The target is an XRE family transcriptional regulator from Comamonadaceae.

Target sequence: MDNLKTRILGMKTEERDQLASSAGTTRGLLNQIAFGGKQIELGLADCFVALLPGLTLDGIPLTERARRQAKVRASAKRRRPAVAEAEQGV

Starting nanobody, numbered sequentially like the target: QVQLQESGGGLVQAGGSLRLSCAVSGSISSIVRLDWYRQAPGKQRELVASLLVLLPPYYADSVKGRFTITRDNAKNTVYLQMNSLKPEDTAVYYCHALRLDRDGGNRFIGYWGQGTQVTVSS

Backbone model:
């Protein structure tokens, strides 16, 4: 099972702190996701997808608003990447 | 600004080993993830191995037990040790760095090296 909750549950305290810092959130919020059933908005969800290899939005507990936003984004066939590409020489 | 330069690719017989290196320079302190990807001809680029700082390495299922990603912080270099190589490992291998830019609302920026060819003959 490859979802955000199980990934967090498998982390030590220091690993959760690093993940939280990199995603711009707190270890407390990670604990709320893993143990408290906290749902998150699409902006933070995109950060976790960028940081954790193998994770997709389907594995993230999204708010109803975020779920709707994700559906709209997918239907538009236009993706707004969470990861910007560094400018490359052509 | 992050620069990545891969080396160590080449031709090797099936069952052999290679070690890839990726020299990392520039804004190193803001790098949050270092990866190796590969791309075989006619296929999409795929993640092979990843190091998120302080987390255990991540590996694609196809390489688990055969490949090992490591980092030497003193040399700012990331390695991919590839053992028990198979013809299906033939690809261009790319080093990738994910940088967190806090100055623009915590944006992630990806940087790619130019790639190094690995060819595994049967």
């Amino acid at each position: 099972m490859d979802n955000l909750k199980t990934r967090i549950l498998g982390m030590k305290t220091e690993e959760r702190d690093q993940l939280a810092s990199s995603a711009g959130t707190t270890r407390g919020l990670l604990n709320q996701i893993a143990f408290g059933g906290k749902q998150i908005e699409l902006g933070l969800a995109d950060c976790f997808v960028a940081l954790l290899p193998g994770l997709t939005l389907d594995g993230i507990p999204l708010t109803e608003r975020a779920r709707r936003q994700a559906k709209v984004r997918a239907s538009a066939k236009r993706r707004r990447p969470a990861v910007a590409e560094a400018e490359q020489g052509v | 600004q992050v620069q990545l330069q891969e080396s160590g690719g080449g031709l090797v017989q099936a069952g052999g080993s290679l070690r890839l290196s990726c020299a990392v320079s520039g804004s190193i302190s803001s790098i949050v993830r270092l990866d190796w990807y590969r791309q075989a001809p006619g296929k999409q680029r795929e993640l092979v191995a990843s190091l998120l700082v302080l987390l255990p390495p991540y590996y694609a299922d196809s390489v688990k037990g055969r490949f090992t990603i490591t980092r030497d912080n003193a040399k700012n270099t990331v390695y991919l040790q590839m053992n028990s190589l198979k013809p299906e490992d033939t690809a261009v291998y790319y080093c990738h760095a994910l940088r967190l830019d806090r100055d623009g609302g915590n944006r992630f920026i990806g940087y790619w090296g130019q790639g190094t060819q690995v060819t595994v003959s049967s």

All structures and binding effects here are model predictions, so experiments might show something different.

## Variant 1: F108L

In the starting design, our first template, F108 of CDR3 lies against target C47, A50, L51 and V83, and its backbone hydrogen-bonds to A84. Is the F108L variant predicted to be a stronger binder?

No, it is predicted to bind about as well, so the template stays. Leucine keeps C47, L51 and the backbone bond but loses A50 and V83. New contacts elsewhere, including binder N106 with target G24, may compensate.

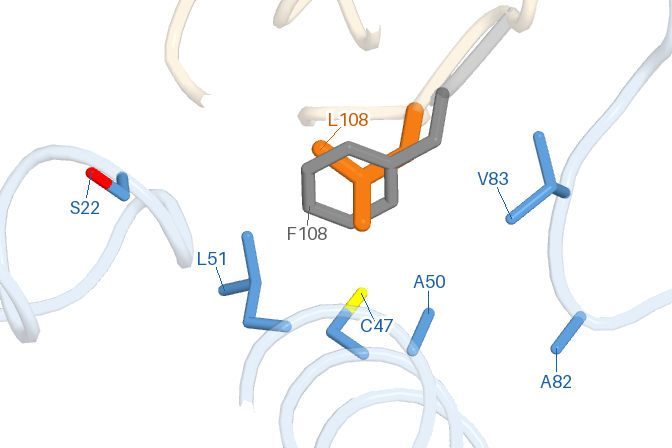
F108L near target C47, A50 and L51, with the old side chain gray, the new one orange and target residues blue. In every panel, a dashed line is a polar contact in that particular model; the text counts only contacts that most of the models share.

## Variant 2: Y58G

Binder Y58, in CDR2, rests on target P53. How does Y58G affect computed affinity?

Computed affinity decreases, and the mutation is dropped. The variant has no reliable modelled position on the target. Aromatic rings stack well on proline, and glycine probably gives up that support while loosening the backbone.

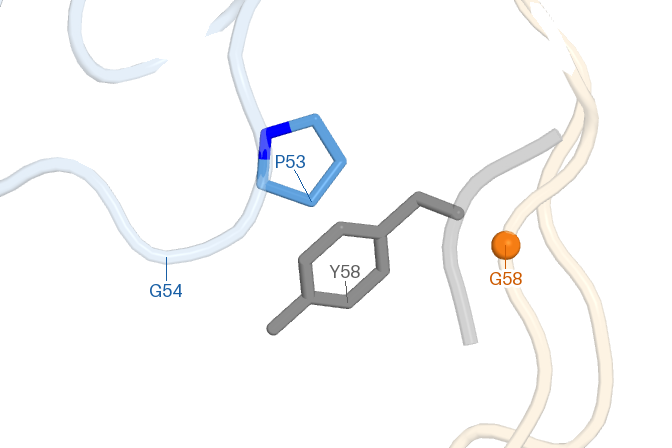
Y58G beside target P53 and G54.

## Variant 3: N106H

Binder N106, in CDR3, only grazes target G24. Is the N106H variant expected to be a weaker or stronger partner?

Stronger, the prediction suggests, and it becomes the template. Histidine settles against G24, perhaps because a flat ring can lie close to a residue with no side chain.

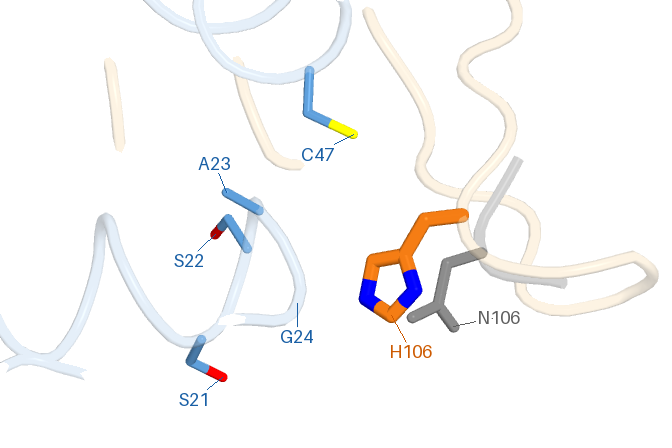
N106H near target S22, A23 and G24.

## Variant 4: F108L

With H106 in place, binder F108 touches target C47, A50 and L51 and bonds to the A84 backbone. Does F108L make this binder stick better in the model?

No, predicted binding is much worse, and F108 stays. No dependable binding arrangement emerges. The ring appears to matter more with H106 nearby, so a mutation tolerated in one template can be costly in another.

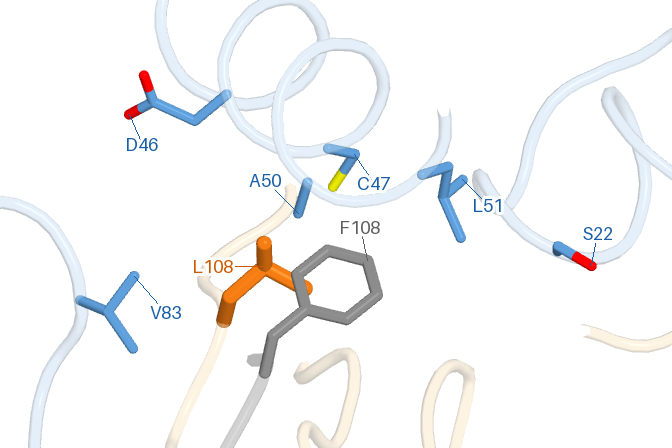
F108L near target C47, A50, L51 and V83.

## Variant 5: Y58P and I109D

Binder Y58 contacts target P53, while I109 in CDR3 contacts A86. Do Y58P and I109D together favour predicted binding or disfavour it?

They strongly disfavour it in the model, and neither is kept. The complex cannot be placed with confidence. Proline removes the aromatic ring and aspartate puts charge beside a nonpolar residue; either could be responsible.

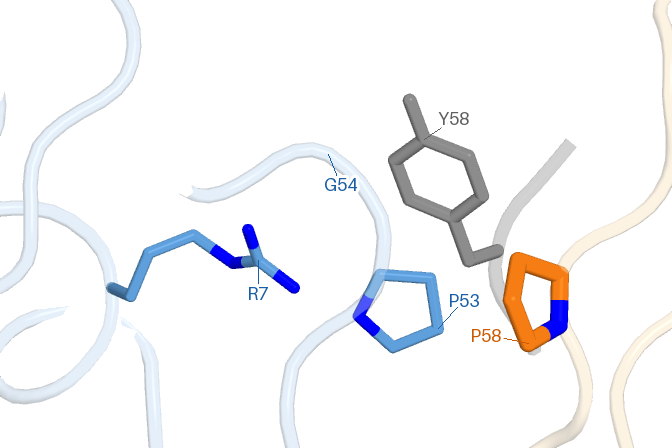
Y58P near target R7, P53 and G54.

## Variant 6: Y58V and G110K

Binder Y58 sits on target P53, and G110 in CDR3 pairs through backbone hydrogen bonds with A84 and A86. Do Y58V and G110K give a stronger predicted binder?

No, a far weaker one is predicted, so the template holds. Valine hardly reaches P53. Lysine preserves the backbone pairing and adds contact with target V83 and E85, but binder L98 loses V83. Losing the tyrosine is a plausible cause, though lysine may contribute.

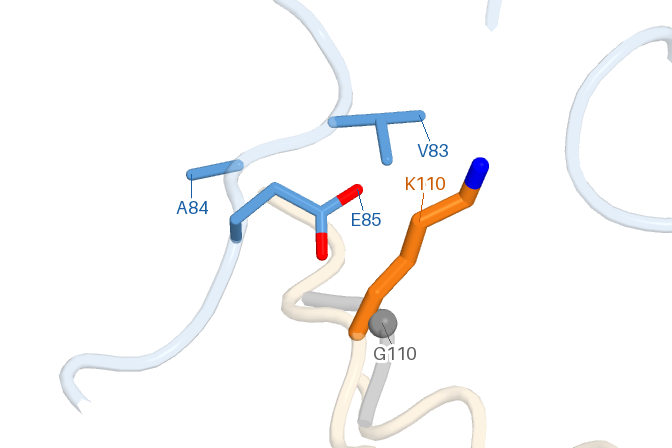
G110K beside target V83, A84 and E85.

## Variant 7: L54A and G110A

Binder L54, in CDR2, touches target Q18, and G110 bonds to the backbone of A84 and A86. What do L54A and G110A do to modelled affinity?

Modelled affinity increases, and both enter the template. The alanines retain those contacts, while binder V32 gains target S22, L98 gains A50, and W112 gains a hydrogen bond to E85. Alanine may steady the paired backbone at 110, but neither mutation can be credited alone.

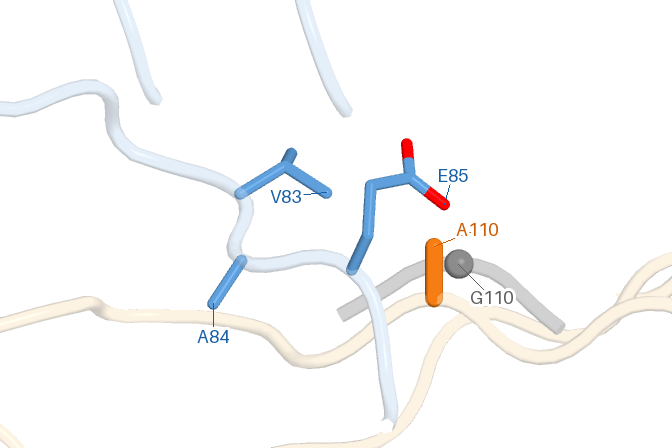
G110A beside target V83, A84 and E85.

## Variant 8: H106L

In this template, binder H106 lies against target R80, P81, V83 and A84. Is the H106L variant a weaker or stronger predicted partner?

Weaker, by the prediction, so histidine remains. Leucine makes no lasting contact with the target, suggesting that the site prefers a flat, polar ring to a branched hydrocarbon.

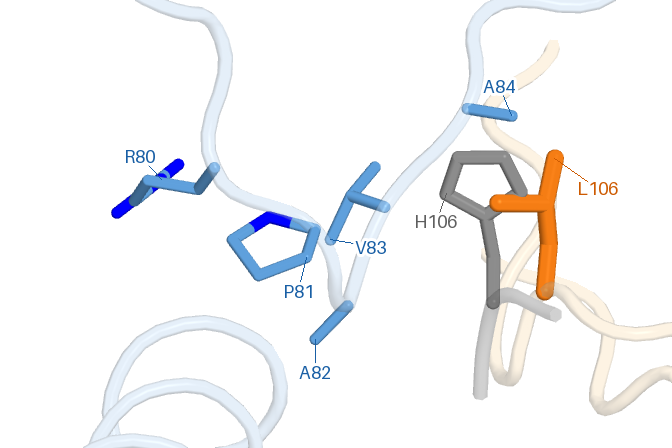
H106L near target R80, P81, V83 and A84.

## Variant 9: R33K

Binder R33, in CDR1, hydrogen-bonds to the backbone of target A50 and touches P53. Is R33K expected to improve binding?

No, predicted binding stays roughly where it was, and the template is unchanged. Lysine loses the hydrogen bond but lies against L51 and P53. A long side chain covering this patch may be enough.

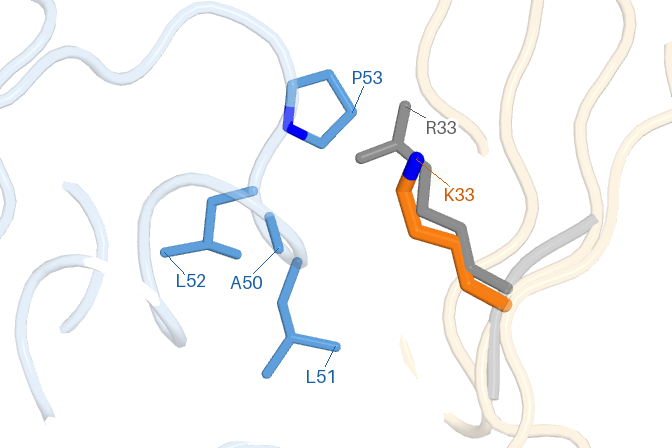
R33K near target A50, L51 and P53.

## Variant 10: F108L

Binder F108 now contacts target S22, C47, A50, L51, A82 and V83, with backbone bonds to A82 and A84. Does F108L favour or disfavour modelled binding here?

It sharply disfavours modelled binding and is discarded. The binder shifts, and leucine retains only C47, V83 and the A84 bond. The broad ring probably bridges the target's helices and its C-terminal strand better than leucine can.

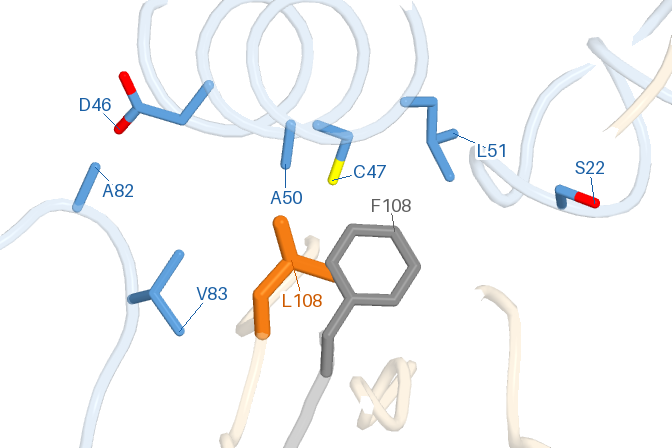
F108L among target S22, C47, A50, L51, A82 and V83.

## Variant 11: R107G

Binder R107, in CDR3, hydrogen-bonds to the backbone of target S21 and S22, touches C47, and pairs its own backbone with A82. Is the R107G variant predicted to bind more strongly?

No, about equally in the model, and R107 stays. Only the backbone bond to A82 survives, so the side chain seems dispensable despite its contacts.

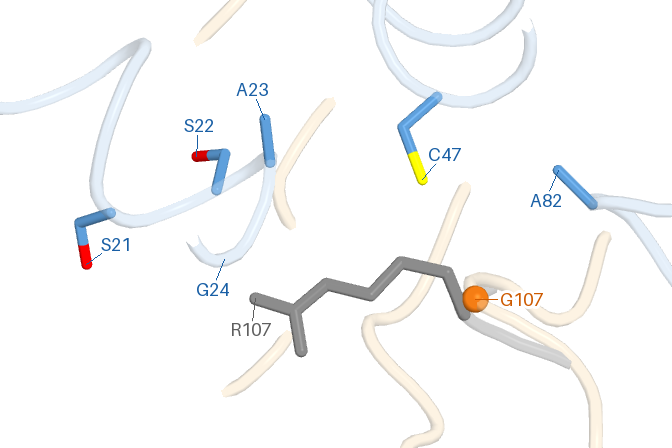
R107G near target S21, S22, C47 and A82.

## Variant 12: S50N and F108A

Binder S50, in CDR2, touches target P53, while F108 sits among S22, C47, A50, L51, A82 and V83. How do S50N and F108A affect computed affinity?

Computed affinity falls steeply, and both are dropped. The model finds no convincing placement. Alanine probably leaves the ring's site largely empty, although the effect of S50N cannot be separated out.

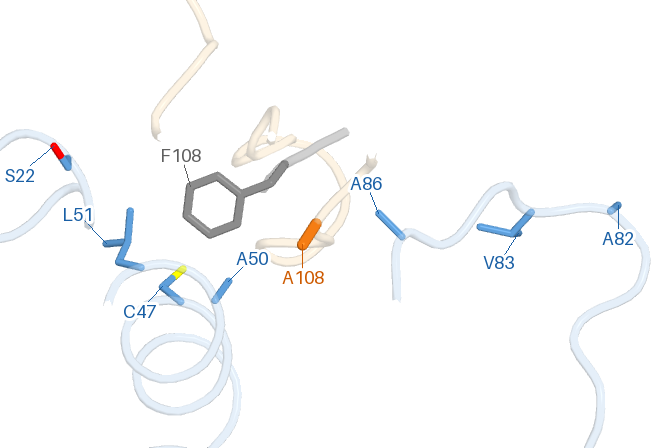
F108A near target C47, A50, L51 and V83.

## Variant 13: V32K

Binder V32, in CDR1, contacts target S22 and L51. Does V32K make a weaker or stronger predicted partner?

Apparently neither, so the template stands. Lysine keeps S22 and loses L51, while binder Q1 picks up target V90. This position may be peripheral enough for the charge to remain in water.

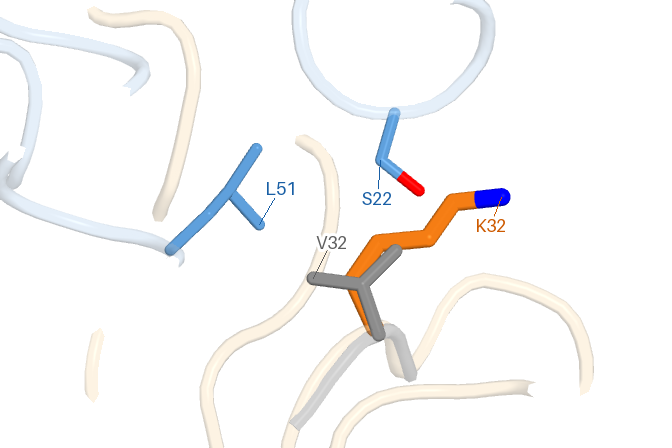
V32K beside target S22 and L51.

## Variant 14: L55F

Binder L55, in CDR2, lies against target M11 and E15. Does L55F help the binder stick in the model?

Yes, it improves predicted binding and joins the template. Phenylalanine keeps both contacts and also reaches target L19, probably burying more nonpolar surface along this helix.

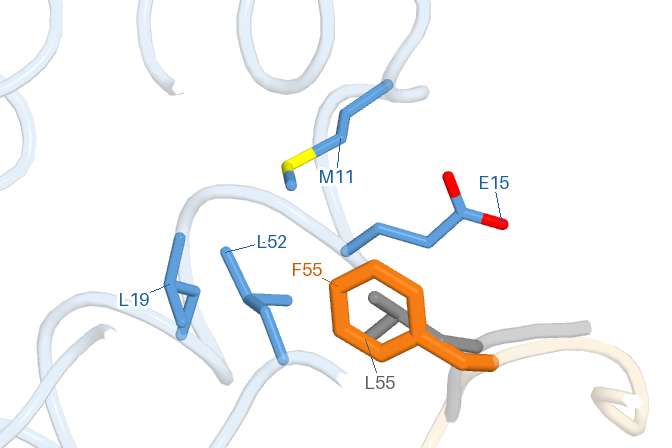
L55F near target M11, E15 and L19.

## Variant 15: F108L

With F55 present, binder F108 still touches target S22, C47, A50, L51, A82 and V83. Is F108L predicted to favour binding or disfavour it?

It is predicted to disfavour binding heavily, and is not kept. Leucine loses S22, A50 and A82, while binder H106 trades target V83 and A84 for G24 and L44. The ring seems to help position its neighbours too.

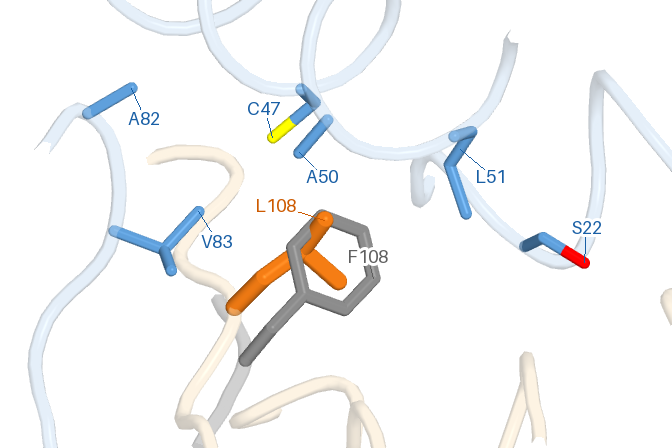
F108L among target S22, C47, A50, L51, A82 and V83.

## Variant 16: R107A and F108L

Binder R107 engages target S21, S22, C47 and A82, next to F108 and its contacts spanning S22, C47, A50, L51 and A82 to A84. Do R107A and F108L produce a stronger modelled binder?

No, modelled binding is far weaker, and the template is retained. Alanine only brushes C47, and leucine again loses S22, A50 and A82. F108L is the likely cause, since it is similarly costly alone in this template and R107G was tolerated earlier.

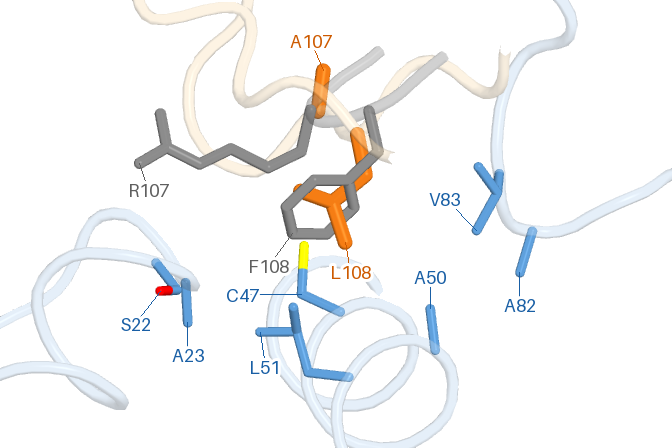
R107A and F108L near target S22, C47, A50, L51 and A82.

## What the target wants

The best design carries L54A, L55F, N106H and G110A. It is predicted to bind far better than the start, with a confidently modelled interface.

Its sequence: QVQLQESGGGLVQAGGSLRLSCAVSGSISSIVRLDWYRQAPGKQRELVASLLVAFPPYYADSVKGRFTITRDNAKNTVYLQMNSLKPEDTAVYYCHALRLDRDGGHRFIAYWGQGTQVTVSS

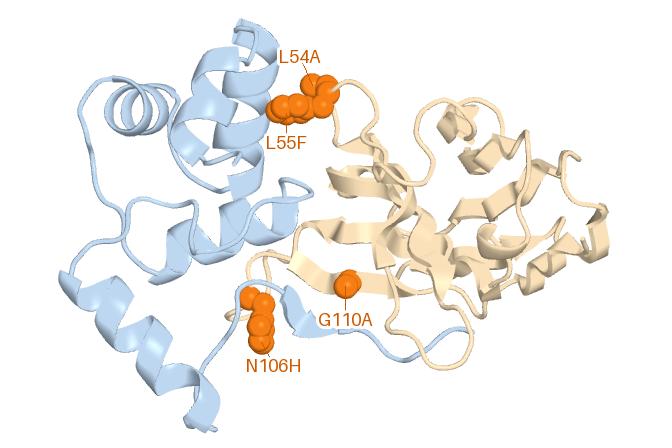
The whole final complex, with the target pale blue, the binder pale orange and side chains that differ from the start as orange spheres.

The predictions favour rings at key binder positions: F108 against target C47, A50, L51 and V83; Y58 on P53; F55 against M11, E15 and L19; and H106 beside P81, V83 and A84. They also favour CDR3 backbone pairing with target A82, A84 and A86, and alanines at binder 54 and 110, tested only together.

Binder positions 32 and 33 tolerate lysine in the model, and 107 tolerates glycine, without gain. The predictions argue against shrinking F108 once H106 is present, removing the ring at 58, or placing leucine at 106. S50N, I109D and G110K remain uncertain, since each appears only alongside the loss of an aromatic ring.